# A Nanobody Against a Leucine-Rich Repeat Protein from Blautia obeum

The starting design was a 126-residue nanobody that could not be placed with confidence anywhere on its target, a leucine-rich repeat domain-containing protein from Blautia obeum (the sequence may represent a single domain). All structures and binding outcomes described here were computed, and no measured affinity supports them.

Target sequence: MSSVKVGRSVRLIGKQCFYGCKKLRTLNIQSPGLSQKYTGSNAFKGTPAKMKVYVPRKQAKNYKKLFLKRGMRKTVTFKGIR

Starting nanobody: QVQLVESGGGLVQAGDSLRLSCAASGRTFSLLIMAWFRQAPGKEREFVAAINRSGEIEYYADSVRGRFTISKDNAKNTVNLRMNSLKSEDTAIYYCAAATRPLGARVYQAGNYDYWGQGTQVTVSS

Co-folded model of the target and the binder:
């Protein structure tokens, strides 16, 4: 499993949803509606240091902070998309 | 308690598109994830794509990223795999699978799936 797409309507990412996905290379987040309240602990813990994360441009700064708090490595690349 | 039936396989040319469908029947509300695996002659069954119950989170193997799209029609209890830009290495028997529990990182492991279809053959000629 090397790629995950999170659709536009997603508001909830569960606890440990992508925990330990060591082969994940591309995470495409189309949803603009993710939040701390509805993003579970350790959702991204154990994901790779070298990963490309595509997010809606308007949410890029907030999503970077959020995903780091949920276990994502600070070394990953964030790219804003429309 | 759940039956899965694949359809849509066939013989196509490299570069063509094909759409597979997996119809689920029985206690389908218990299914939390559905997936496609494939097995080429002489190879192990490998993960292709998966989708969660709501249809909003899609998982892909690197070999199909950007070419295949998994989708779900909850009204019809079907999961579809749209395969674009087909290559000879996509030739395989494609299997639909389903699990009654969240899998997370284990989504790519065939052993974690509770229900399996009989498979549909896809053959891509060059």
């Amino acid at each position: 499993m090397s790629s995950v797409k999170v659709g536009r309507s997603v508001r909830l990412i569960g606890k440990q949803c992508f925990y330990g996905c060591k082969k994940l290379r591309t995470l495409n987040i189309q949803s603009p509606g993710l939040s701390q309240k509805y993003t579970g602990s350790n959702a991204f813990k154990g994901t790779p240091a070298k990963m490309k994360v595509y997010v809606p441009r308007k949410q890029a700064k907030n999503y970077k902070k959020l995903f780091l708090k949920r276990g994502m490595r600070k070394t990953v690349t964030f790219k804003g998309i429309r | 308690q759940v039956q899965l039936v694949e359809s849509g396989g066939g013989l196509v040319q490299a570069g063509d598109s094909l759409r597979l469908s997996c119809a689920a029947s029985g206690r389908t509300f218990s299914l939390l994830i559905m997936a496609w695996f494939r097995q080429a002659p002489g190879k192990e069954r490998e993960f292709v794509a998966a989708i969660n119950r709501s249809g909003e989170i899609e998982y892909y193997a690197d070999s199909v990223r950007g070419r295949f799209t998994i989708s779900k029609d909850n009204a019809k209890n079907t999961v579809n795999l749209r395969m674009n830009s087909l290559k000879s290495e996509d030739t395989a028997i494609y299997y639909c699978a389903a699990a009654t529990r969240p899998l997370g990182a284990r989504v790519y492991q065939a052993g974690n799936y509770d229900y399996w279809g009989q498979g549909t053959q896809v053959t891509v000629s060059s």

Residues are numbered sequentially along each chain, not by an antibody scheme. In each round, substitutions were made in the best design so far, and the variant was compared with that parent.

## Round 1: E56W

The substitution E56W, in the nanobody's CDR2 loop, was expected to reduce affinity. It exchanged a flexible acid for a large aromatic side chain, but neither version had a reliable pose, so no contact could explain the loss.

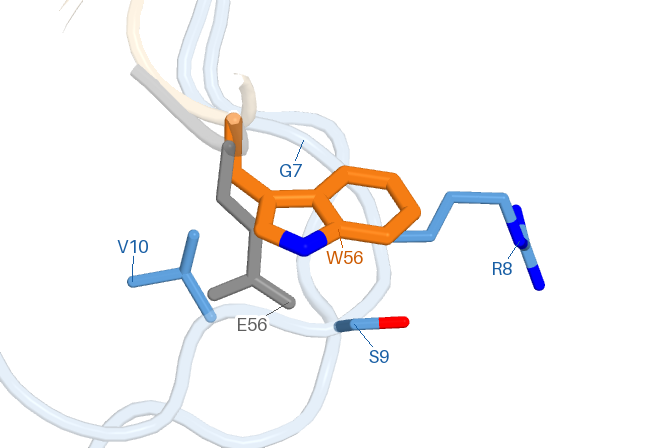
E56W near target Gly7, Arg8, Ser9 and Val10, with the old side chain in gray, the new one in orange and target residues in blue. These views use one predicted model apiece and draw its polar contacts as dashes; only those that persist from model to model count as bonds in the text.

## Round 2: A105P

A105P, in CDR3, also ranked worse than the starting design. Proline restricts the backbone and removes an amide hydrogen, but the nanobody's placement stayed uncertain, and whether either property mattered was unclear.

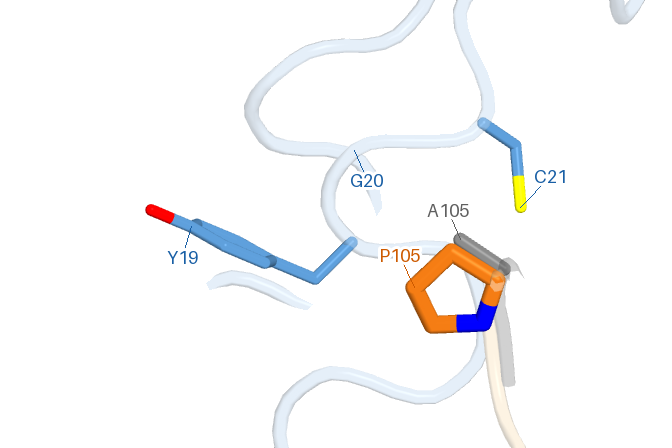
A105P with target Tyr19, Gly20 and Cys21.

## Round 3: E58D

For E58D, in CDR2, the predicted effect was negative. Aspartate kept the charge while shortening the side chain by one methylene group. There was no dependable model of the complex in which to interpret the difference.

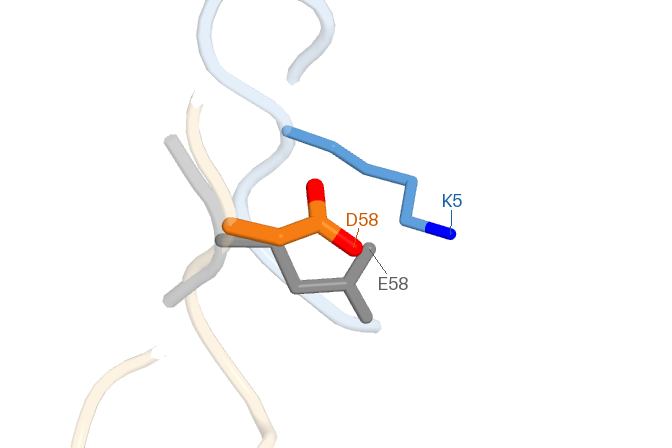
E58D beside target Lys5.

## Round 4: A105R

A105R gave a poorer predicted binder. A long, positively charged side chain replaced a methyl group in CDR3, and the nanobody still lacked a well-defined site.

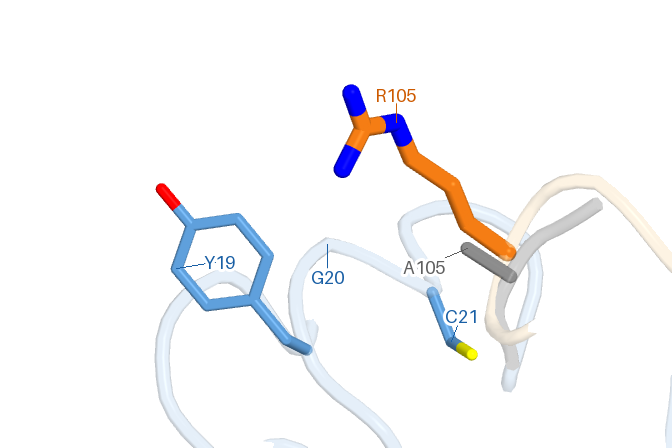
A105R with target Tyr19, Gly20 and Cys21.

## Round 5: E56S

E56S left predicted affinity about unchanged, and the starting design was retained. The pose remained unresolved, although the result suggested that the charge of nanobody Glu56 contributed little at this stage.

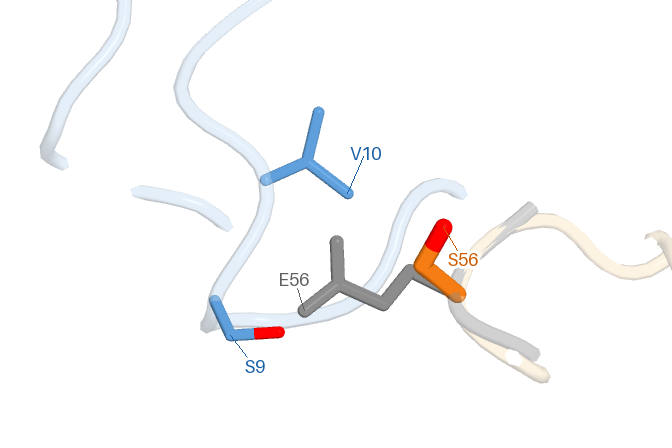
E56S near target Ser9 and Val10.

## Round 6: I57W, E58W and Y59W

Together, the CDR2 substitutions I57W, E58W and Y59W produced a predicted loss. Three consecutive tryptophans offered abundant nonpolar surface, yet no credible interface emerged. Their individual effects could not be separated.

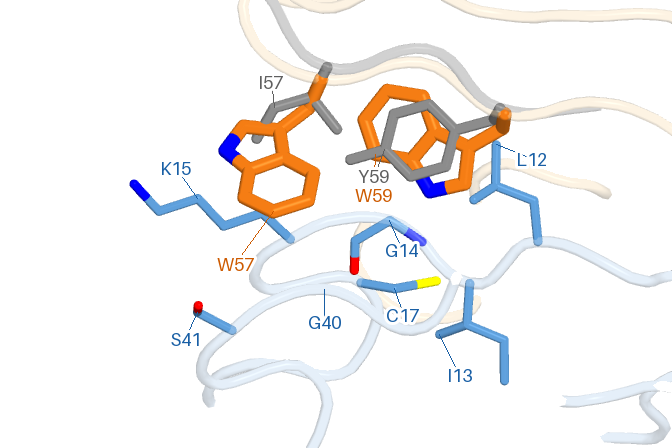
I57W and Y59W, with the old binder laid onto the new pose, near target Leu12, Ile13, Gly14, Lys15 and Cys17.

## Round 7: E58Y

E58Y ranked worse, leaving the starting design in place. Neither a shorter acid nor an uncharged aromatic ring had now improved on nanobody Glu58, though the binding geometry was too uncertain to show why.

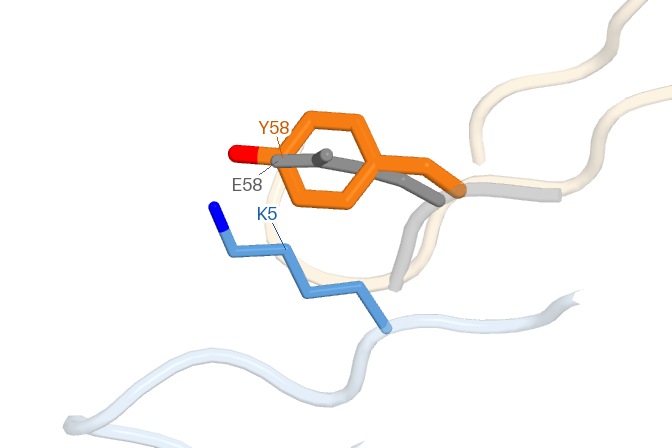
E58Y beside target Lys5.

## Round 8: I57F

I57F, in CDR2, was expected to enhance affinity, and the variant became the best design so far. Whereas the Ile57 parent had no trustworthy placement, the new Phe57 rested against target Val6, at the end of a strand, and Val10 and Phe18, in loops.

These residues formed a hydrophobic patch. Isoleucine is also nonpolar, so the advantage probably lay in shape and reach: a broad, flat ring could cover the patch more fully than a short branched chain.

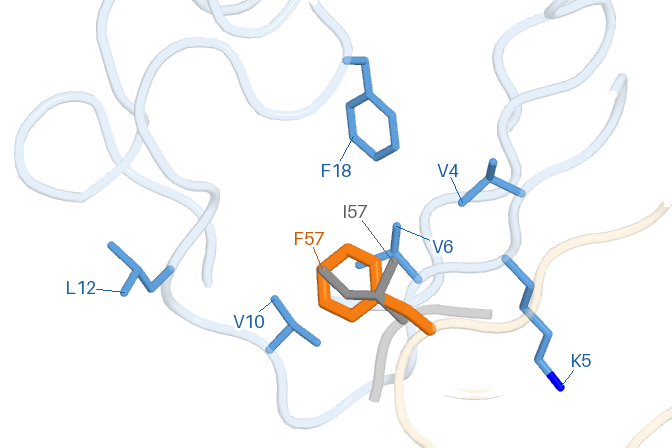
I57F among target Val4, Lys5, Val6, Val10, Leu12 and Phe18.

## Round 9: F57R

F57R caused a large predicted loss. The phenyl ring that had lain against target Val6, Val10 and Phe18 was gone, and the pose became unreliable again. Burying a charged guanidinium group among nonpolar residues is costly, which plausibly explained the result. Phe57 was kept.

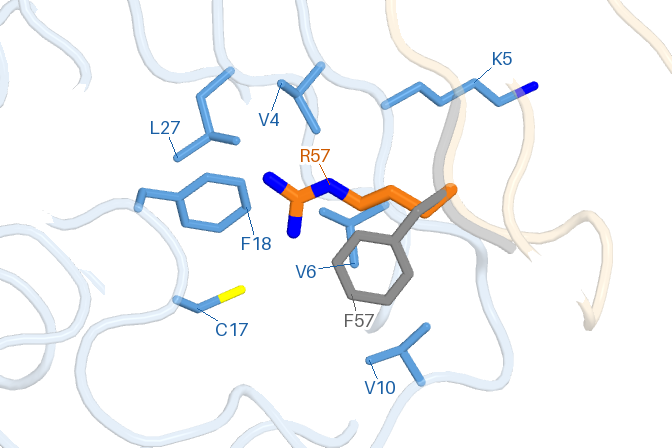
F57R, with the variant laid onto the earlier design's pose, near target Val4, Val6, Val10, Phe18 and Leu27.

## Round 10: P102Y and G104R

The CDR3 pair P102Y and G104R ranked far better, and both were carried forward. Neither original residue had touched the target consistently. Tyr102 now grazed target Cys17, Arg104 formed a hydrogen bond to target Gln16, and the unchanged nanobody Ala105 came to lie against target Phe18.

CDR3 thus appeared to settle onto the target loop beside the Phe57 site, where arginine's long polar side chain suited a glutamine partner. Replacing a proline and a glycine may also have reshaped CDR3. Neither substitution was tested alone, so the gain belonged to the pair.

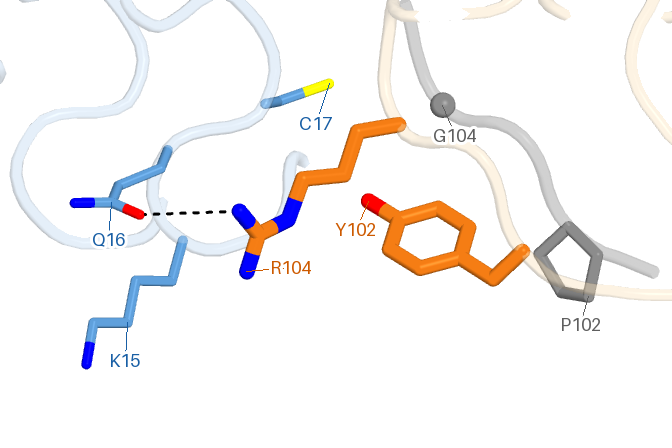
G104R and P102Y with target Lys15, Gln16 and Cys17.

## Round 11: F57H, E58T and A105R

Combining F57H and E58T in CDR2 with A105R in CDR3 yielded a much poorer predicted binder, which was discarded. In the parent, Phe57 had covered the hydrophobic patch. Glu58 had lain against target Lys5, joined to it by a backbone hydrogen bond and a salt bridge. Ala105 had bonded to the backbone of target Cys17 while touching Phe18.

The variant could no longer be positioned reliably. Histidine was more polar, threonine lacked the charge, and arginine brought bulk and charge to a nonpolar contact. Any of these might have been responsible.

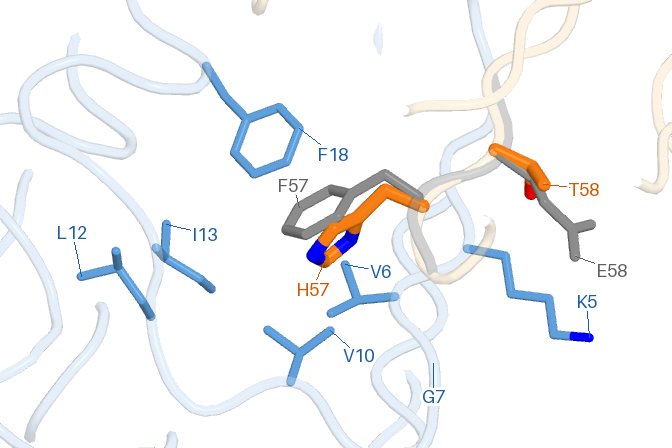
F57H and E58T, with the variant laid onto the earlier design's pose, near target Lys5, Val6, Val10, Leu12 and Phe18.

## Round 12: A105P, R106A and V107Q

The predicted effect of A105P, R106A and V107Q, all in CDR3, was positive, and the three entered the best design so far. Pro105 gave up alanine's backbone hydrogen bond to target Cys17 but touched target Met1 as well as Phe18. Ala106 brushed target Tyr19, Gly20 and Cys21, where Arg106 had made no lasting contact. Gln107 lost valine's marginal contact with Met1.

Elsewhere, nanobody Arg104 lost its hydrogen bond to target Gln16, so that bond was apparently dispensable. In the framework, Asp62 left target Ser2, and Arg65 moved away from the like-charged target Arg25.

Better nonpolar packing or a stiffer loop may have outweighed the lost bonds, but no single substitution could be credited. A105P alone had ranked worse in round 2, before the nanobody had a defined pose, so its value may have depended on context.

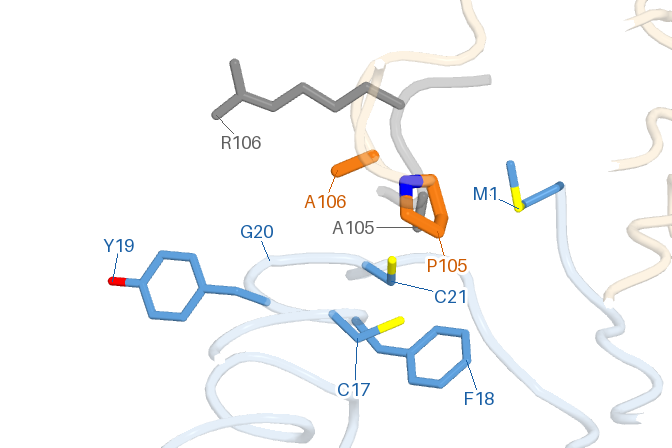
A105P and R106A with target Met1, Cys17, Phe18, Tyr19, Gly20 and Cys21.

## Round 13: Y59V

Y59V, in CDR2, was expected to reduce affinity sharply and was not adopted. Valine still touched target Met1 and Val4, as tyrosine had, but nanobody Phe47 and Pro105 both lost contact with Met1. Pro105 gained target Cys17, Asp62 returned to target Ser2, and Arg65 again approached target Arg25.

The tyrosine ring probably filled space that valine could not, helping to hold the flexible methionine against the other nanobody residues. Keeping the same partners did not guarantee the same fit.

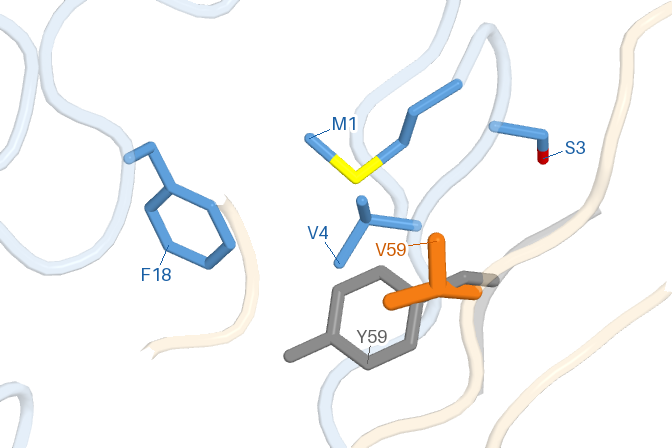
Y59V with target Met1, Ser3, Val4 and Phe18.

## Round 14: Y108L

Y108L, in CDR3, brought a predicted gain and was carried forward. Tyr108 had made no persistent contact, whereas Leu108 nestled against target Met1, which Pro105 no longer touched. A smaller, wholly aliphatic side chain may have fitted beside the methionine more readily than a rigid ring.

Nanobody Asp62 also came against target Ser2 and Arg25, while Arg65 drew near Arg25. Those shifts had partly occurred in the previous round as well, making the leucine contact the more direct explanation.

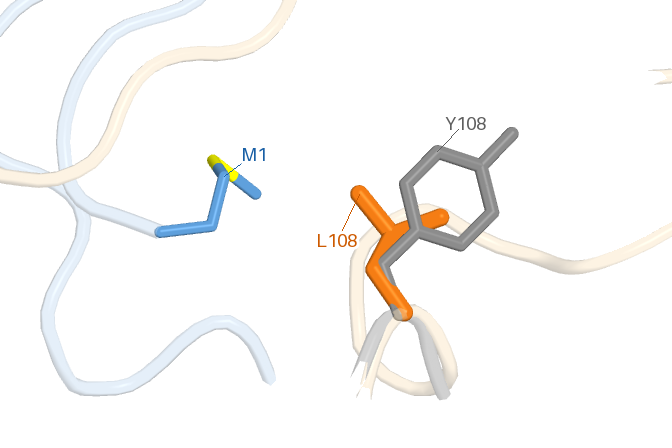
Y108L beside target Met1.

## Round 15: P105D

With P105D, in CDR3, the design ranked far worse, and proline was retained. Pro105 had sat against target Cys17 and Phe18, but the aspartate variant had no dependable pose. A carboxylate was probably a poor match for this largely nonpolar surface, and the loop also lost proline's conformational restraint.

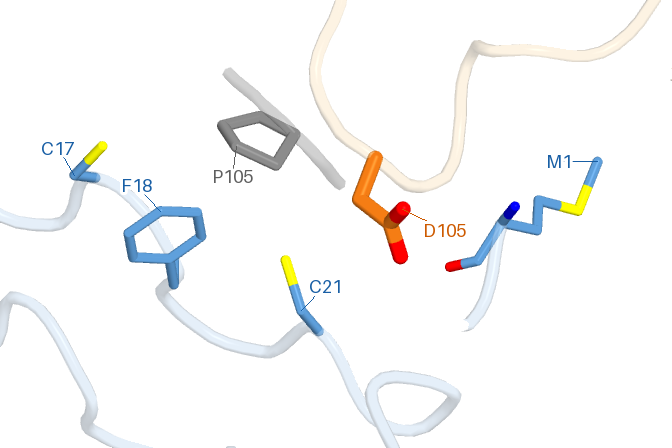
P105D with target Met1, Cys17, Phe18 and Cys21.

## Round 16: P105S

The predicted effect of P105S was strongly negative, and it too was set aside. Serine kept proline's contact with target Phe18 and added hydrogen bonds to the Cys17 backbone from both its main chain and its side chain.

The contacts alone did not explain the loss. Hydrogen bonds formed at an interface replace bonds to water, and here they may have been worth less than proline's nonpolar ring and rigidity.

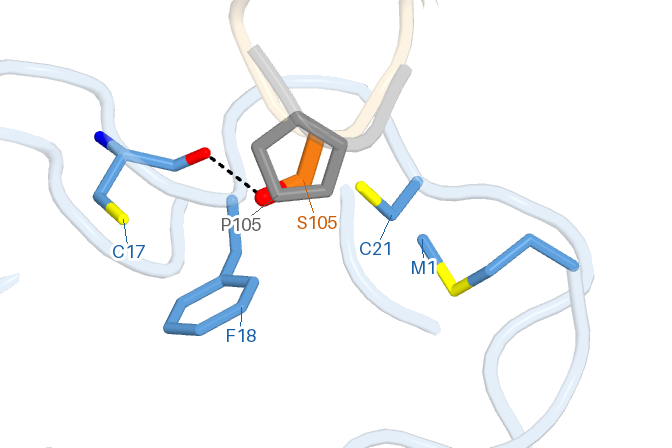
P105S with target Met1, Cys17, Phe18 and Cys21.

## Round 17: E58D

Tried again in the current background, E58D gave a large predicted loss, so CDR2 kept Glu58. Aspartate preserved the backbone hydrogen bond, packing and salt bridge with target Lys5, and nanobody Tyr60 gained a contact with target Ser3.

Nothing in these contacts accounted for so large an effect. One possibility was that glutamate's extra length allowed the salt bridge without straining the backbone pairing. Aspartate is also generally less favorable in strands.

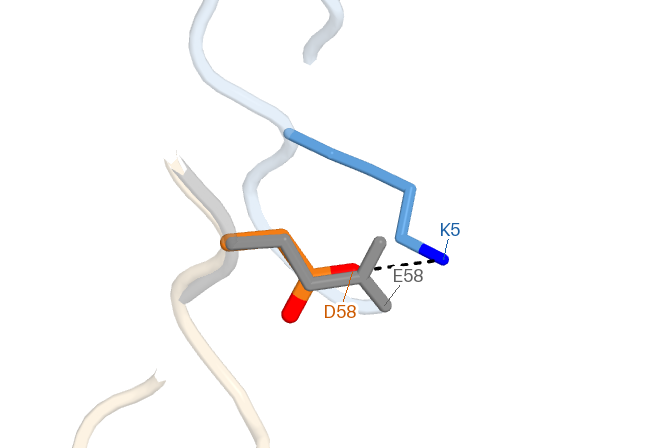
E58D beside target Lys5.

## Round 18: F57L, Y59L and P105V

F57L and Y59L in CDR2, together with P105V in CDR3, ranked far worse and were dropped. Leu57 only skimmed target Val4, Lys5 and Val6, where phenylalanine had engaged Val6, Val10 and Phe18. Leu59 kept target Val4 but lost Met1. Val105 formed a backbone hydrogen bond to target Cys17 and touched Phe18 and Cys21, while nanobody Arg104 gained contact with target Gln16.

All three replacements were hydrophobic, suggesting that shape mattered as well. The thinner CDR2 contacts agreed with rounds 8 and 13, although the loss could not be assigned to one position.

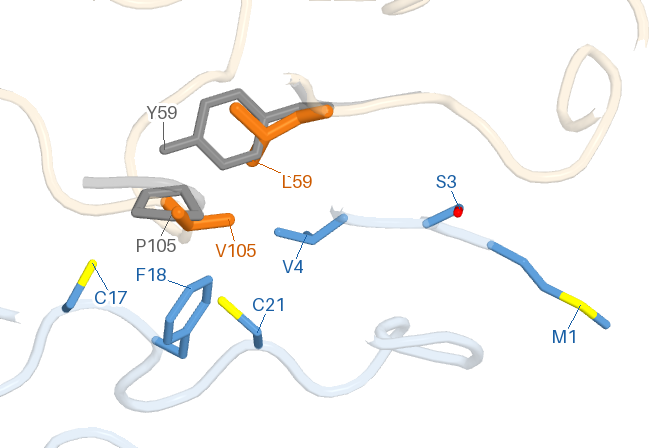
P105V and Y59L with target Met1, Ser3, Val4, Cys17, Phe18 and Cys21.

## Round 19: E58I, Y59V and Y102L

E58I and Y59V in CDR2, combined with Y102L in CDR3, made a far poorer predicted binder. Ile58 kept the backbone bond and packing with target Lys5 but could not form the salt bridge. Val59 still touched target Met1 and Val4, yet nanobody Phe47 again lost Met1. Leu102 lacked even tyrosine's slight contact with target Cys17.

New contacts from nanobody Glu56 to target Ser9, Arg104 to Cys17 and Pro105 to Met1 did not compensate. Since Y59V alone had produced a large predicted loss, the cost of the other two substitutions remained uncertain.

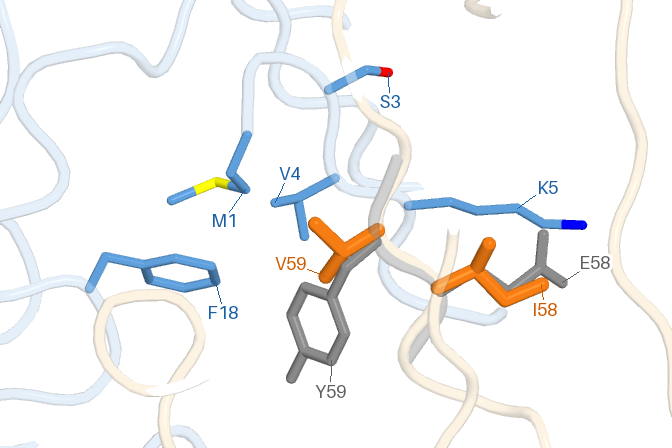
E58I and Y59V with target Met1, Ser3, Val4, Lys5 and Phe18.

## The final design

The best design overall came from round 14 and carried I57F, P102Y, G104R, A105P, R106A, V107Q and Y108L. It ranked far better than the starting nanobody, and its interface was predicted with confidence.

Final nanobody: QVQLVESGGGLVQAGDSLRLSCAASGRTFSLLIMAWFRQAPGKEREFVAAINRSGEFEYYADSVRGRFTISKDNAKNTVNLRMNSLKSEDTAIYYCAAATRYLRPAQLQAGNYDYWGQGTQVTVSS

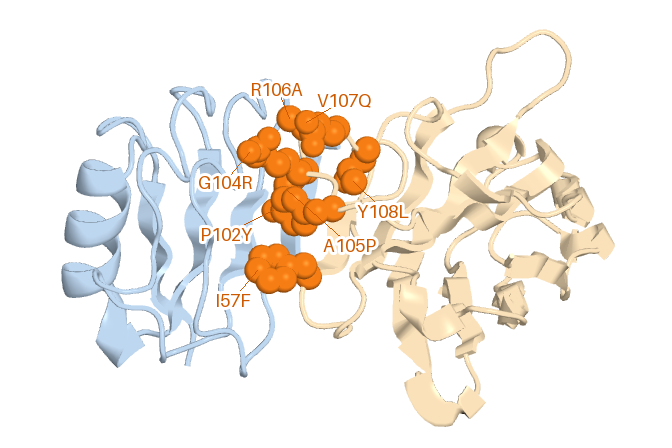
The final complex, with the target in pale blue, the binder in pale orange and side chains that differ from the start as orange spheres.

## What the target wants from a binder

The predictions favored a binder that paired its backbone with the target's N-terminal strand and adjoining loop. Nanobody Glu56 bonded to target Gly7, Glu58 to Lys5, and Tyr60 to Ser2 and Ser3. Acidic side chains complemented this pairing: Glu58 formed a salt bridge with target Lys5, and Asp62 formed one with Arg25, although Arg65 remained close to that same positive charge.

Alongside the strand, the predictions favored closely fitted nonpolar groups. These were phenylalanine at nanobody position 57 against target Val6, Val10 and Phe18; tyrosine at 59 against Met1 and Val4; proline at 105 against Cys17 and Phe18; and leucine at 108, which joined Phe47 around Met1. Tyr102 and Arg104 gave a large predicted gain as a pair, but neither was a main contact in the final model.

The changes to avoid, on these predictions, were charge at position 57, charged or polar groups at 105, smaller aliphatic replacements for the rings at 57 and 59, and shortening of Glu58. A run of tryptophans in CDR2 and extra hydrogen bonds at 105 both failed to improve predicted affinity, which appeared to depend more on how well each side chain fitted its site.